The target is a MurNAc-LAA domain-containing protein from the Terrabacteria group.

Target sequence: MFLNNRDIKGIVVDAGHGGSDPGAISNGIYEKDLNLKAANYMYKRLQELGIPSVITRDTDQTLSREERLDIMNNSFGNGRDVIILSNHINSGGGEGQSVTK

Starting nanobody (VHH), numbered sequentially along the chain: QVQLVESGGGLVQAGGSLRLSCAASGSISNAILLGWYRQAPGKQRELVAVILFSSITLYADSVEGRSTISSDNAKNTVYLQLSSLKPEDTAVYYCNAELLSAGVEPEIYEYWGQGTQVTVSS

Predicted starting complex, target first:
């Protein structure tokens, strides 16, 4: 299914976990680091494509649940015209990426 | 190192259709971006279609409504279906994959195919 939504206000790219929350760990590979690399790359590509976007974190930092939700809900509003790209790349069980809204 | 090989190009009459395939020599399930670009003689390479995070599809205005990008992760293959072809679609079409390499130092590697020629006759 294609995204044909000309009414999109913006995309929030969410790098799951971070800082003191490593996410899944397998063989010395931390989910938070995979998530950050993927999210930073995606954010850069969205900017190059001229798509309004923000990222929840661009470094290895701890975000409280409240801080993360604030970015998700208030960067472009919380309507159906905002896409949240939450990526949680599970180093132990395969790859999981999700799109909400 | 992943290799990308495009196929399905050729000569087609205006109004016709083609399906381009891009076979990867390794898994594409970890793709950050899977895409198709094209370059006509004397022009810059331009985006045709892209899949972001294996879920969001975006299309250039010039092919909106006439193209479909998809992937089959089990076959490590990306497709571009083109329909209602016009002479202006004549170009070399390139497959692109940007893949996350999981590890202690994760990296994203960018791969390109060698291209497949699409020629649309009037």
């Amino acid at each position: 299914m294609f995204l044909n939504n000309r009414d999109i206000k913006g995309i929030v790219v969410d790098a799951g976990h971070g800082g003191s929350d490593p996410g899944a760990i397998s063989n010395g590979i931390y989910e938070k680091d995979l998530n950050l690399k993927a999210a930073n790359y995606m954010y850069k590509r969205l900017q190059e494509l001229g798509i309004p976007s923000v990222i929840t974190r661009d470094t290895d930092q701890t975000l409280s649940r409240e801080e993360r939700l604030d970015i998700m809900n208030n960067s472009f509003g919380n309507g159906r015209d905002v896409i949240i790209l939450s990526n949680h790349i599970n180093s132990g069980g395969g790859e999981g990426q999700s799109v909400t809204k | 190192q992943v290799q990308l090989v495009e196929s399905g190009g050729g000569l087609v009459q205006a109004g016709g259709s083609l399906r381009l395939s891009c076979a990867a020599s390794g898994s594409i399930s970890n793709a950050i971006l899977l895409g198709w670009y094209r370059q006509a003689p004397g022009k810059q390479r331009e985006l045709v279609a892209v899949i972001l995070f294996s879920s969001i599809t975006l299309y250039a205005d010039s092919v909106e409504g006439r193209s479909t990008i998809s992937s089959d992760n089990a076959k490590n293959t990306v497709y571009l279906q083109l329909s209602s072809l016009k002479p202006e679609d004549t170009a070399v079409y390139y497959c692109n994959a940007e893949l996350l390499s999981a590890g202690v130092e994760p990296e994203i590697y960018e791969y390109w195919g060698q291209g497949t020629q699409v020629t649309v006759s009037s």

All structures and shifts in binding described here are computational predictions, not measurements.

The first design, p.Leu33Gln/p.Leu52Ile, has lower predicted affinity than the starting nanobody. In CDR1, Leu33 only grazes target Arg45, whereas Gln33 hydrogen-bonds to it. In CDR2, Ile52 packs against target Met42 as leucine does, and binder Thr57 gains hydrogen bonds to target Asn4. These added bonds do not explain the loss, which cannot be assigned to either change. The starting sequence remains the baseline.

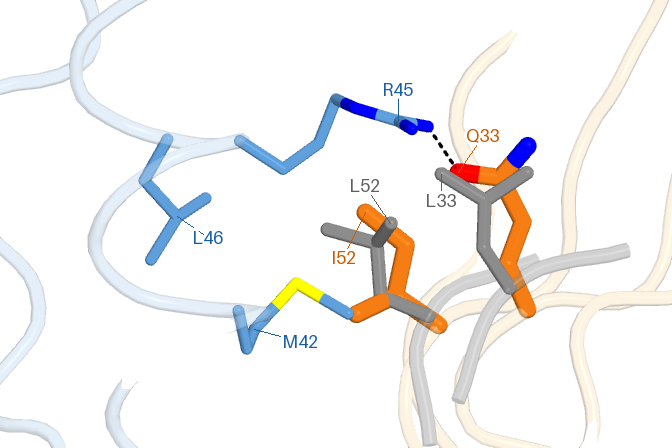
Close-up of p.Leu33Gln/p.Leu52Ile near target Met42, Arg45 and Leu46, with old side chains in gray, new ones in orange and target residues in blue. In every panel, a dashed line is a polar contact in that particular model; the text counts only contacts that most of the models share.

With p.Tyr59Trp in CDR2, predicted affinity is essentially unchanged. Tyr59 makes marginal contact with target Phe2, and the larger indole rests on target Asn4. Elsewhere, gains at target Arg45 and the Lys37 hydrogen bond from the binder backbone may be offset by lost packing on target Leu34, Lys37 and Ala38. The change is not kept.

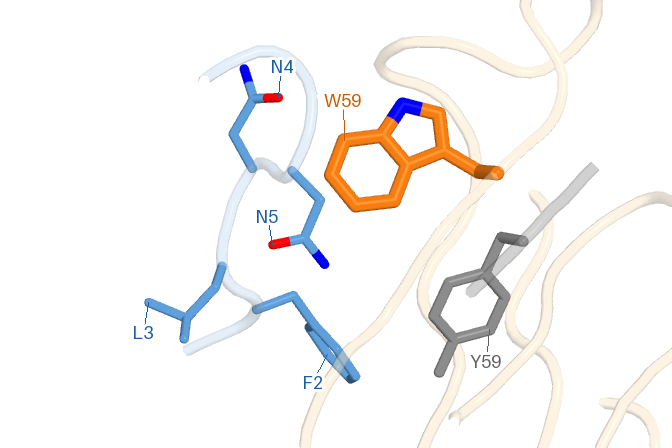
Close-up of p.Tyr59Trp with target Phe2, Leu3, Asn4 and Asn5.

The p.Leu52Tyr design is less likely to bind, by the model. Leu52 lies against target Met42, a natural pairing of flexible hydrophobic side chains. The tyrosine variant yields no reliable binding pose, so its contacts cannot be interpreted, and the baseline stands.

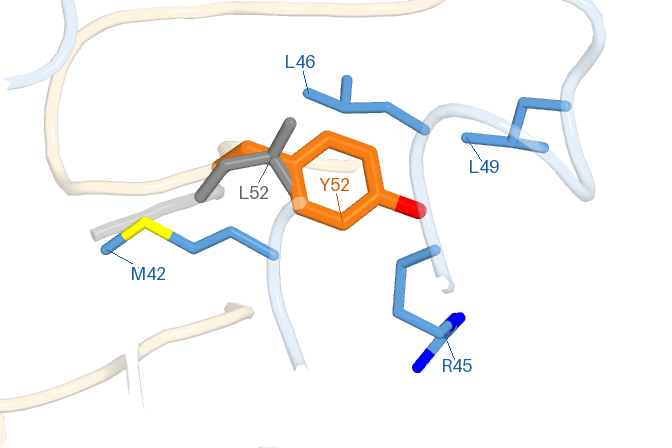
Close-up of p.Leu52Tyr with target Met42, Arg45, Leu46 and Leu49.

In CDR3, p.Gly103Arg is computed to be about neutral. Gly103 skims target Ile29 and Leu34, while the arginine finds no consistent partner. Its long, charged side chain probably remains in solvent, and it is not adopted.

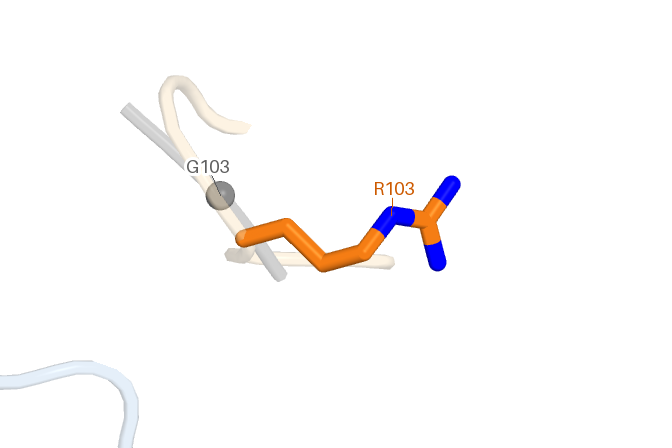
Close-up of p.Gly103Arg, with the old binder superposed on the new pose and no target residue near enough to be drawn.

The neighboring change p.Ala102Ile also performs much like the baseline in silico. Ala102 packs on target Leu34, and isoleucine extends this contact to target Ile29. The match is chemically reasonable, but extra hydrophobic contact here appears to add little. Alanine stays.

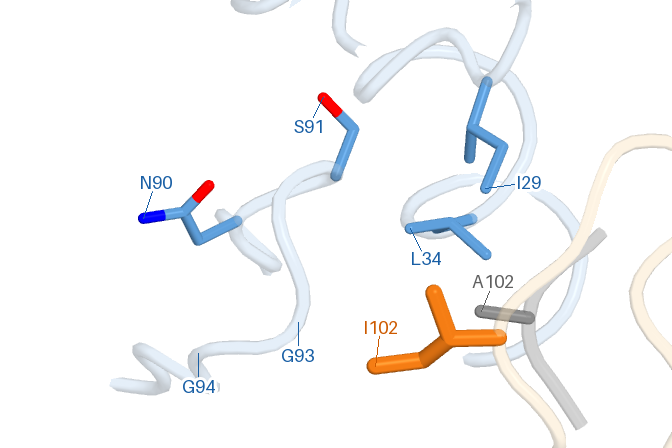
Close-up of p.Ala102Ile with target Ile29, Leu34 and the loop around Ser91.

The combination p.Ile56Val/p.Val104Ala gives a predicted gain. In CDR2, Ile56 sits on the target strand residues Ile83, Leu85 and Val99, and the shorter valine retains Ile83 and Leu85. In CDR3, Val104 brushes target Gly28 and Ile29, and alanine brushes only Ile29. Binder Glu98 gains packing on target Arg45, while binder Ala102 and Pro106 lose theirs on target Leu34 and Lys37. Smaller side chains may let the loops settle more easily, but neither change is tested alone. Both enter the new baseline.

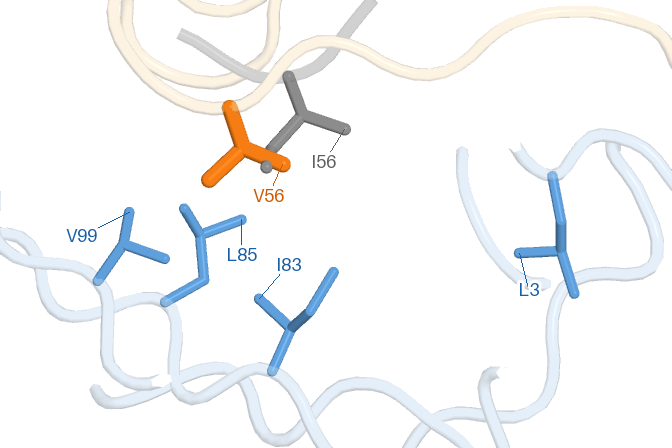
Close-up of p.Ile56Val with target Leu3, Ile83, Leu85 and Val99.

For p.Asn30Asp/p.Leu100Pro, predicted affinity is far lower. In CDR1, the neutral Asn30 lightly touches target Gly93 and Glu95, whereas Asp30 presses a negative charge against that glutamate. In CDR3, proline gives up the packing of Leu100 on target Ile89 and scarcely reaches Glu95. The pose shifts, and framework Tyr37 loses its hydrogen bond to target Arg45. Charge repulsion and lost hydrophobic contact are both plausible causes, and the pair is discarded.

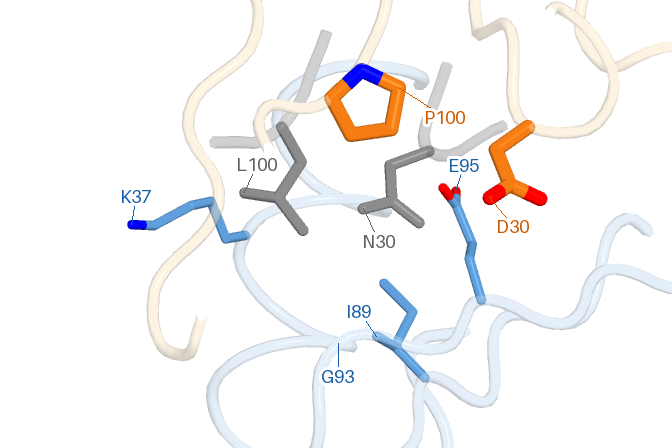
Close-up of p.Asn30Asp/p.Leu100Pro with target Lys37, Ile89, Gly93 and Glu95.

The CDR3 change p.Ile108Phe underperforms the baseline in silico. Ile108 packs on the target helix at Lys37 and Tyr41, and the phenyl ring adds Ala38. However, binder Leu52 and Val56 both lose contact with target Leu85. This suggests that the ring is accommodated in this pose at the expense of CDR2 packing, and the baseline keeps isoleucine.

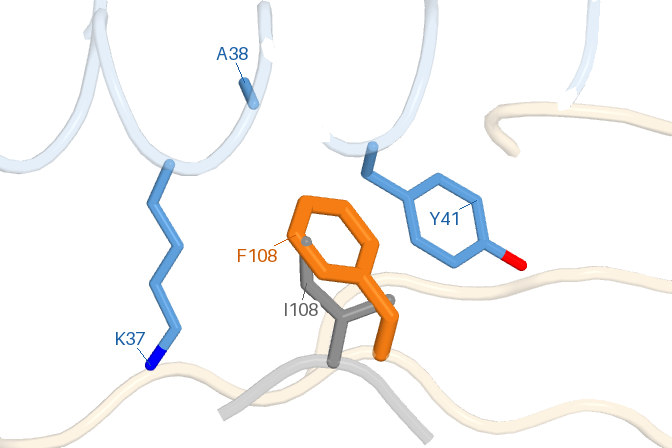
Close-up of p.Ile108Phe with target Lys37, Ala38 and Tyr41.

A predicted loss follows p.Asn96Arg, at the base of CDR3. Asn96 barely reaches target Arg45, but arginine brings a second positive charge close to it. Binder Glu98 no longer packs on Arg45, and binder Glu107 loses its salt bridge to target Lys37. Repulsion is the likely cause, and the change is dropped.

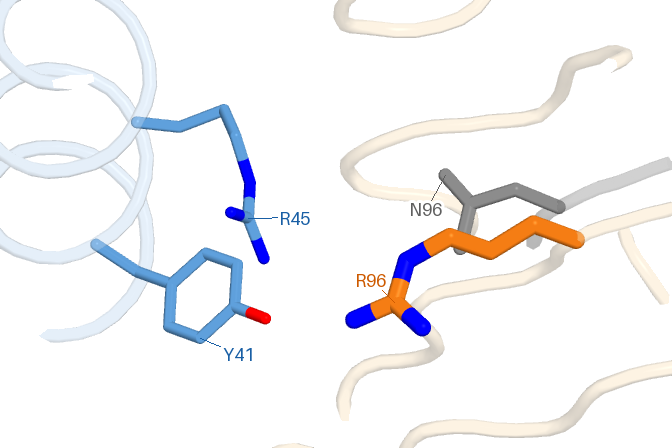
Close-up of p.Asn96Arg with target Tyr41 and Arg45.

The CDR2 pair p.Leu52Tyr/p.Leu58Ile is computed to be strongly unfavorable. Leu52 bridges target Met42 and Leu85, whereas tyrosine keeps Met42 and exchanges Leu85 for Leu46. Ile58 broadens the contact of Leu58 with target Leu3 to include Met1 and Ile51. Binder Phe53 also comes off Leu85, so weaker packing on that strand may underlie the result. Neither change is retained.

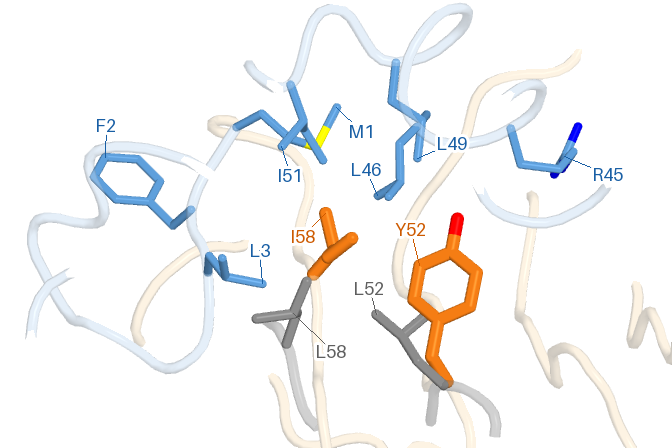
Close-up of p.Leu52Tyr/p.Leu58Ile with target Met1, Leu3, Leu46, Leu49 and Ile51.

On the same baseline, p.Leu52Tyr alone produces a large predicted loss. The ring contacts target Leu46 in place of Met42 and Leu85, and binder Phe53 loses target Asn87. Tyrosine is therefore enough to cause such a drop without any change at position 58. Its rigid, hydroxyl-bearing ring seems poorly suited to the hydrophobic site between the target's helix and strand, and leucine remains.

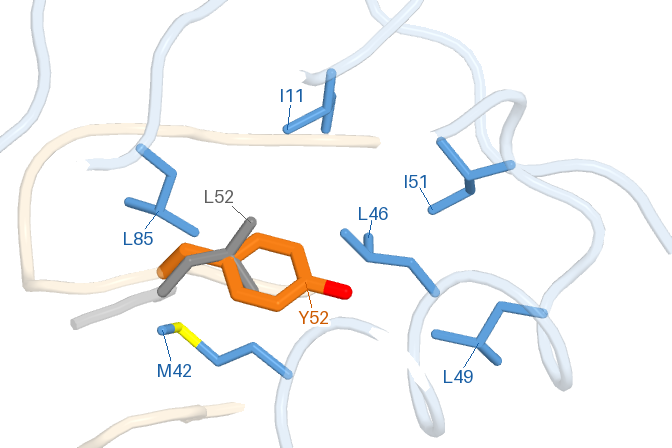
Close-up of p.Leu52Tyr with target Ile11, Met42, Leu46, Leu49, Ile51 and Leu85.

Predicted affinity is higher with p.Glu98Pro in CDR3. Glu98 packs on target Tyr41 and Arg45, hydrogen-bonding to the former and forming a salt bridge with the latter. Proline keeps only the Tyr41 packing. The pose shifts, bringing binder Leu33, Leu47 and Leu58 onto target Tyr41, Arg45 and Ile11, respectively, while other contacts lapse, including the hydrogen bond from binder Tyr37 to Arg45. The new packing, perhaps aided by a stiffer loop and the removal of a charge that is costly to bury, apparently outweighs the lost polar contacts. This design becomes the baseline.

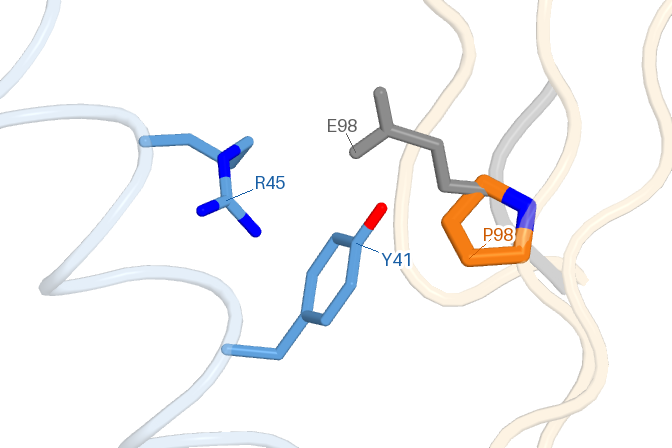
Close-up of p.Glu98Pro with target Tyr41 and Arg45.

The p.Pro106Gln design is about as likely to bind as the baseline, by the model. In CDR3, Pro106 packs on target Asp33, Leu34 and Lys37, and glutamine trades Asp33 for Ile29 while keeping the others. The position seems to accept either side chain, and proline is left in place.

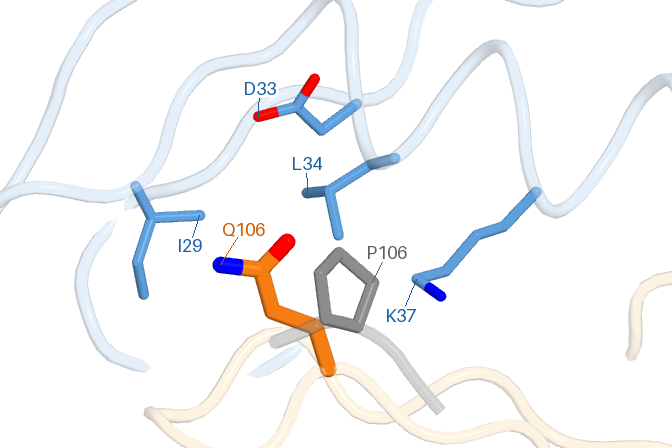
Close-up of p.Pro106Gln with target Ile29, Asp33, Leu34 and Lys37.

Introduced on the Pro98 baseline, p.Ile108Phe outperforms it in silico. Isoleucine contacts target Lys37 and Tyr41, while the ring now also reaches Leu34, Ala38 and Ile89. The pose shifts again: binder Tyr37 regains its hydrogen bond to target Arg45, and binder Leu33 takes up the target Met42 contact that binder Ile32 loses. The earlier, unfavorable Phe108 design differs only in having Glu98, so the predicted benefit depends on position 98, possibly because proline permits a pose that seats the ring more fully. Phe108 is carried forward.

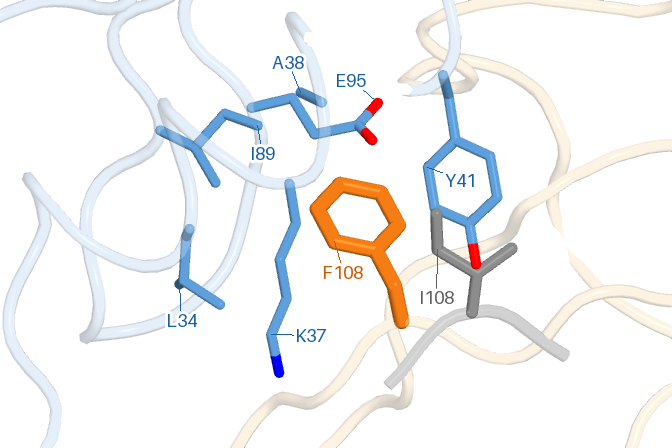
Close-up of p.Ile108Phe with target Leu34, Lys37, Ala38, Tyr41, Ile89 and Glu95.

The pair p.Ile32Arg/p.Ser55Gly is computed to be unfavorable. In CDR1, Ile32 packs on target Ala38 and Tyr41. Arginine leaves them for target Met42, Ile89 and Gly96, and hydrogen-bonds to target Asn87 and the Ser86 backbone. In CDR2, glycine loses the faint contact of Ser55 with target Val99. Binder Phe53 loses Ser86 and Asn87, suggesting that arginine competes with it, although added flexibility from glycine could also contribute. The baseline is unchanged.

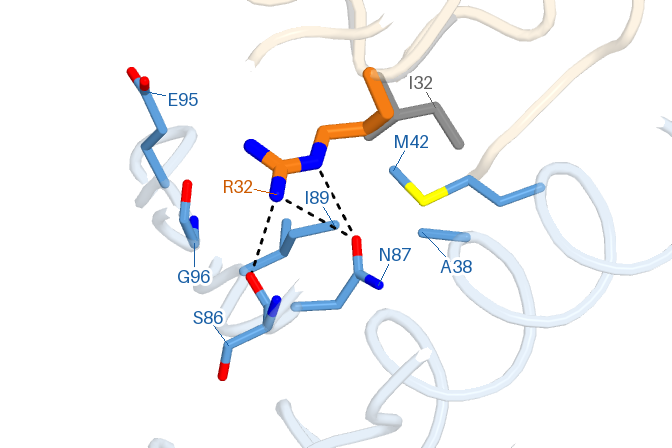
Close-up of p.Ile32Arg with target Ala38, Met42, Ser86, Asn87, Ile89 and Gly96.

With p.Leu33Tyr, predicted affinity is lower. Leu33 now packs on target Tyr41, Met42 and Arg45. Tyrosine loses Met42 and forms a hydrogen bond to Arg45, while binder Asn96 loses its own bond to that arginine. The design thus appears to sacrifice hydrophobic contact merely to exchange one hydrogen bond for another, and it is not kept.

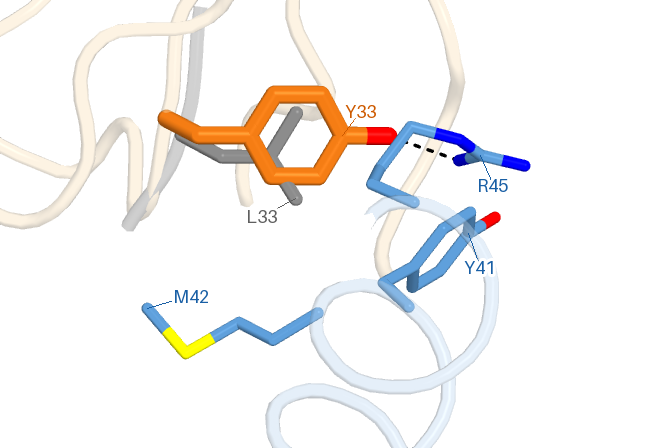
Close-up of p.Leu33Tyr with target Tyr41, Met42 and Arg45.

The best design overall is p.Ile56Val/p.Glu98Pro/p.Val104Ala/p.Ile108Phe, with a confidently modelled interface and much higher predicted affinity than the starting nanobody.

Final sequence: QVQLVESGGGLVQAGGSLRLSCAASGSISNAILLGWYRQAPGKQRELVAVILFSSVTLYADSVEGRSTISSDNAKNTVYLQLSSLKPEDTAVYYCNAPLLSAGAEPEFYEYWGQGTQVTVSS

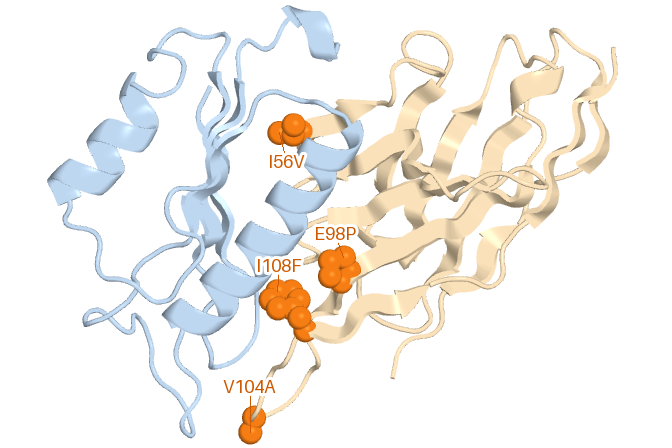
The whole final complex, with the target in pale blue, the binder in pale orange and side chains that differ from the start as orange spheres.

Against this target, the predictions favor hydrophobic coverage of the helical face from Leu34 to Leu49 and the adjacent strands. On the helix, binder Ile32, Leu33 and Pro98 gather around target Tyr41, with Leu33 and Leu52 on target Met42 and Leu100 on target Leu34. Phenylalanine at binder position 108 extends this patch to target Ile89, but is favored only alongside Pro98. On the strands, binder Phe53 supplies an aromatic ring across target Leu85, Asn87 and Val99, beside the compact Val56. Polar partners complete the modelled interface: binder Tyr37, Asn96 and Glu110 engage target Arg45, and binder Glu107 pairs with target Lys37.

The predictions disfavor tyrosine at binder positions 33 and 52, a positive charge at 96 beside target Arg45 and, less certainly because they are tested only in pairs, Asp30, Arg32 and Pro100. Larger side chains at binder positions 59, 102, 103 and 106 bring no clear advantage. Preserving the hydrophobic fit appears to matter more than adding hydrogen bonds.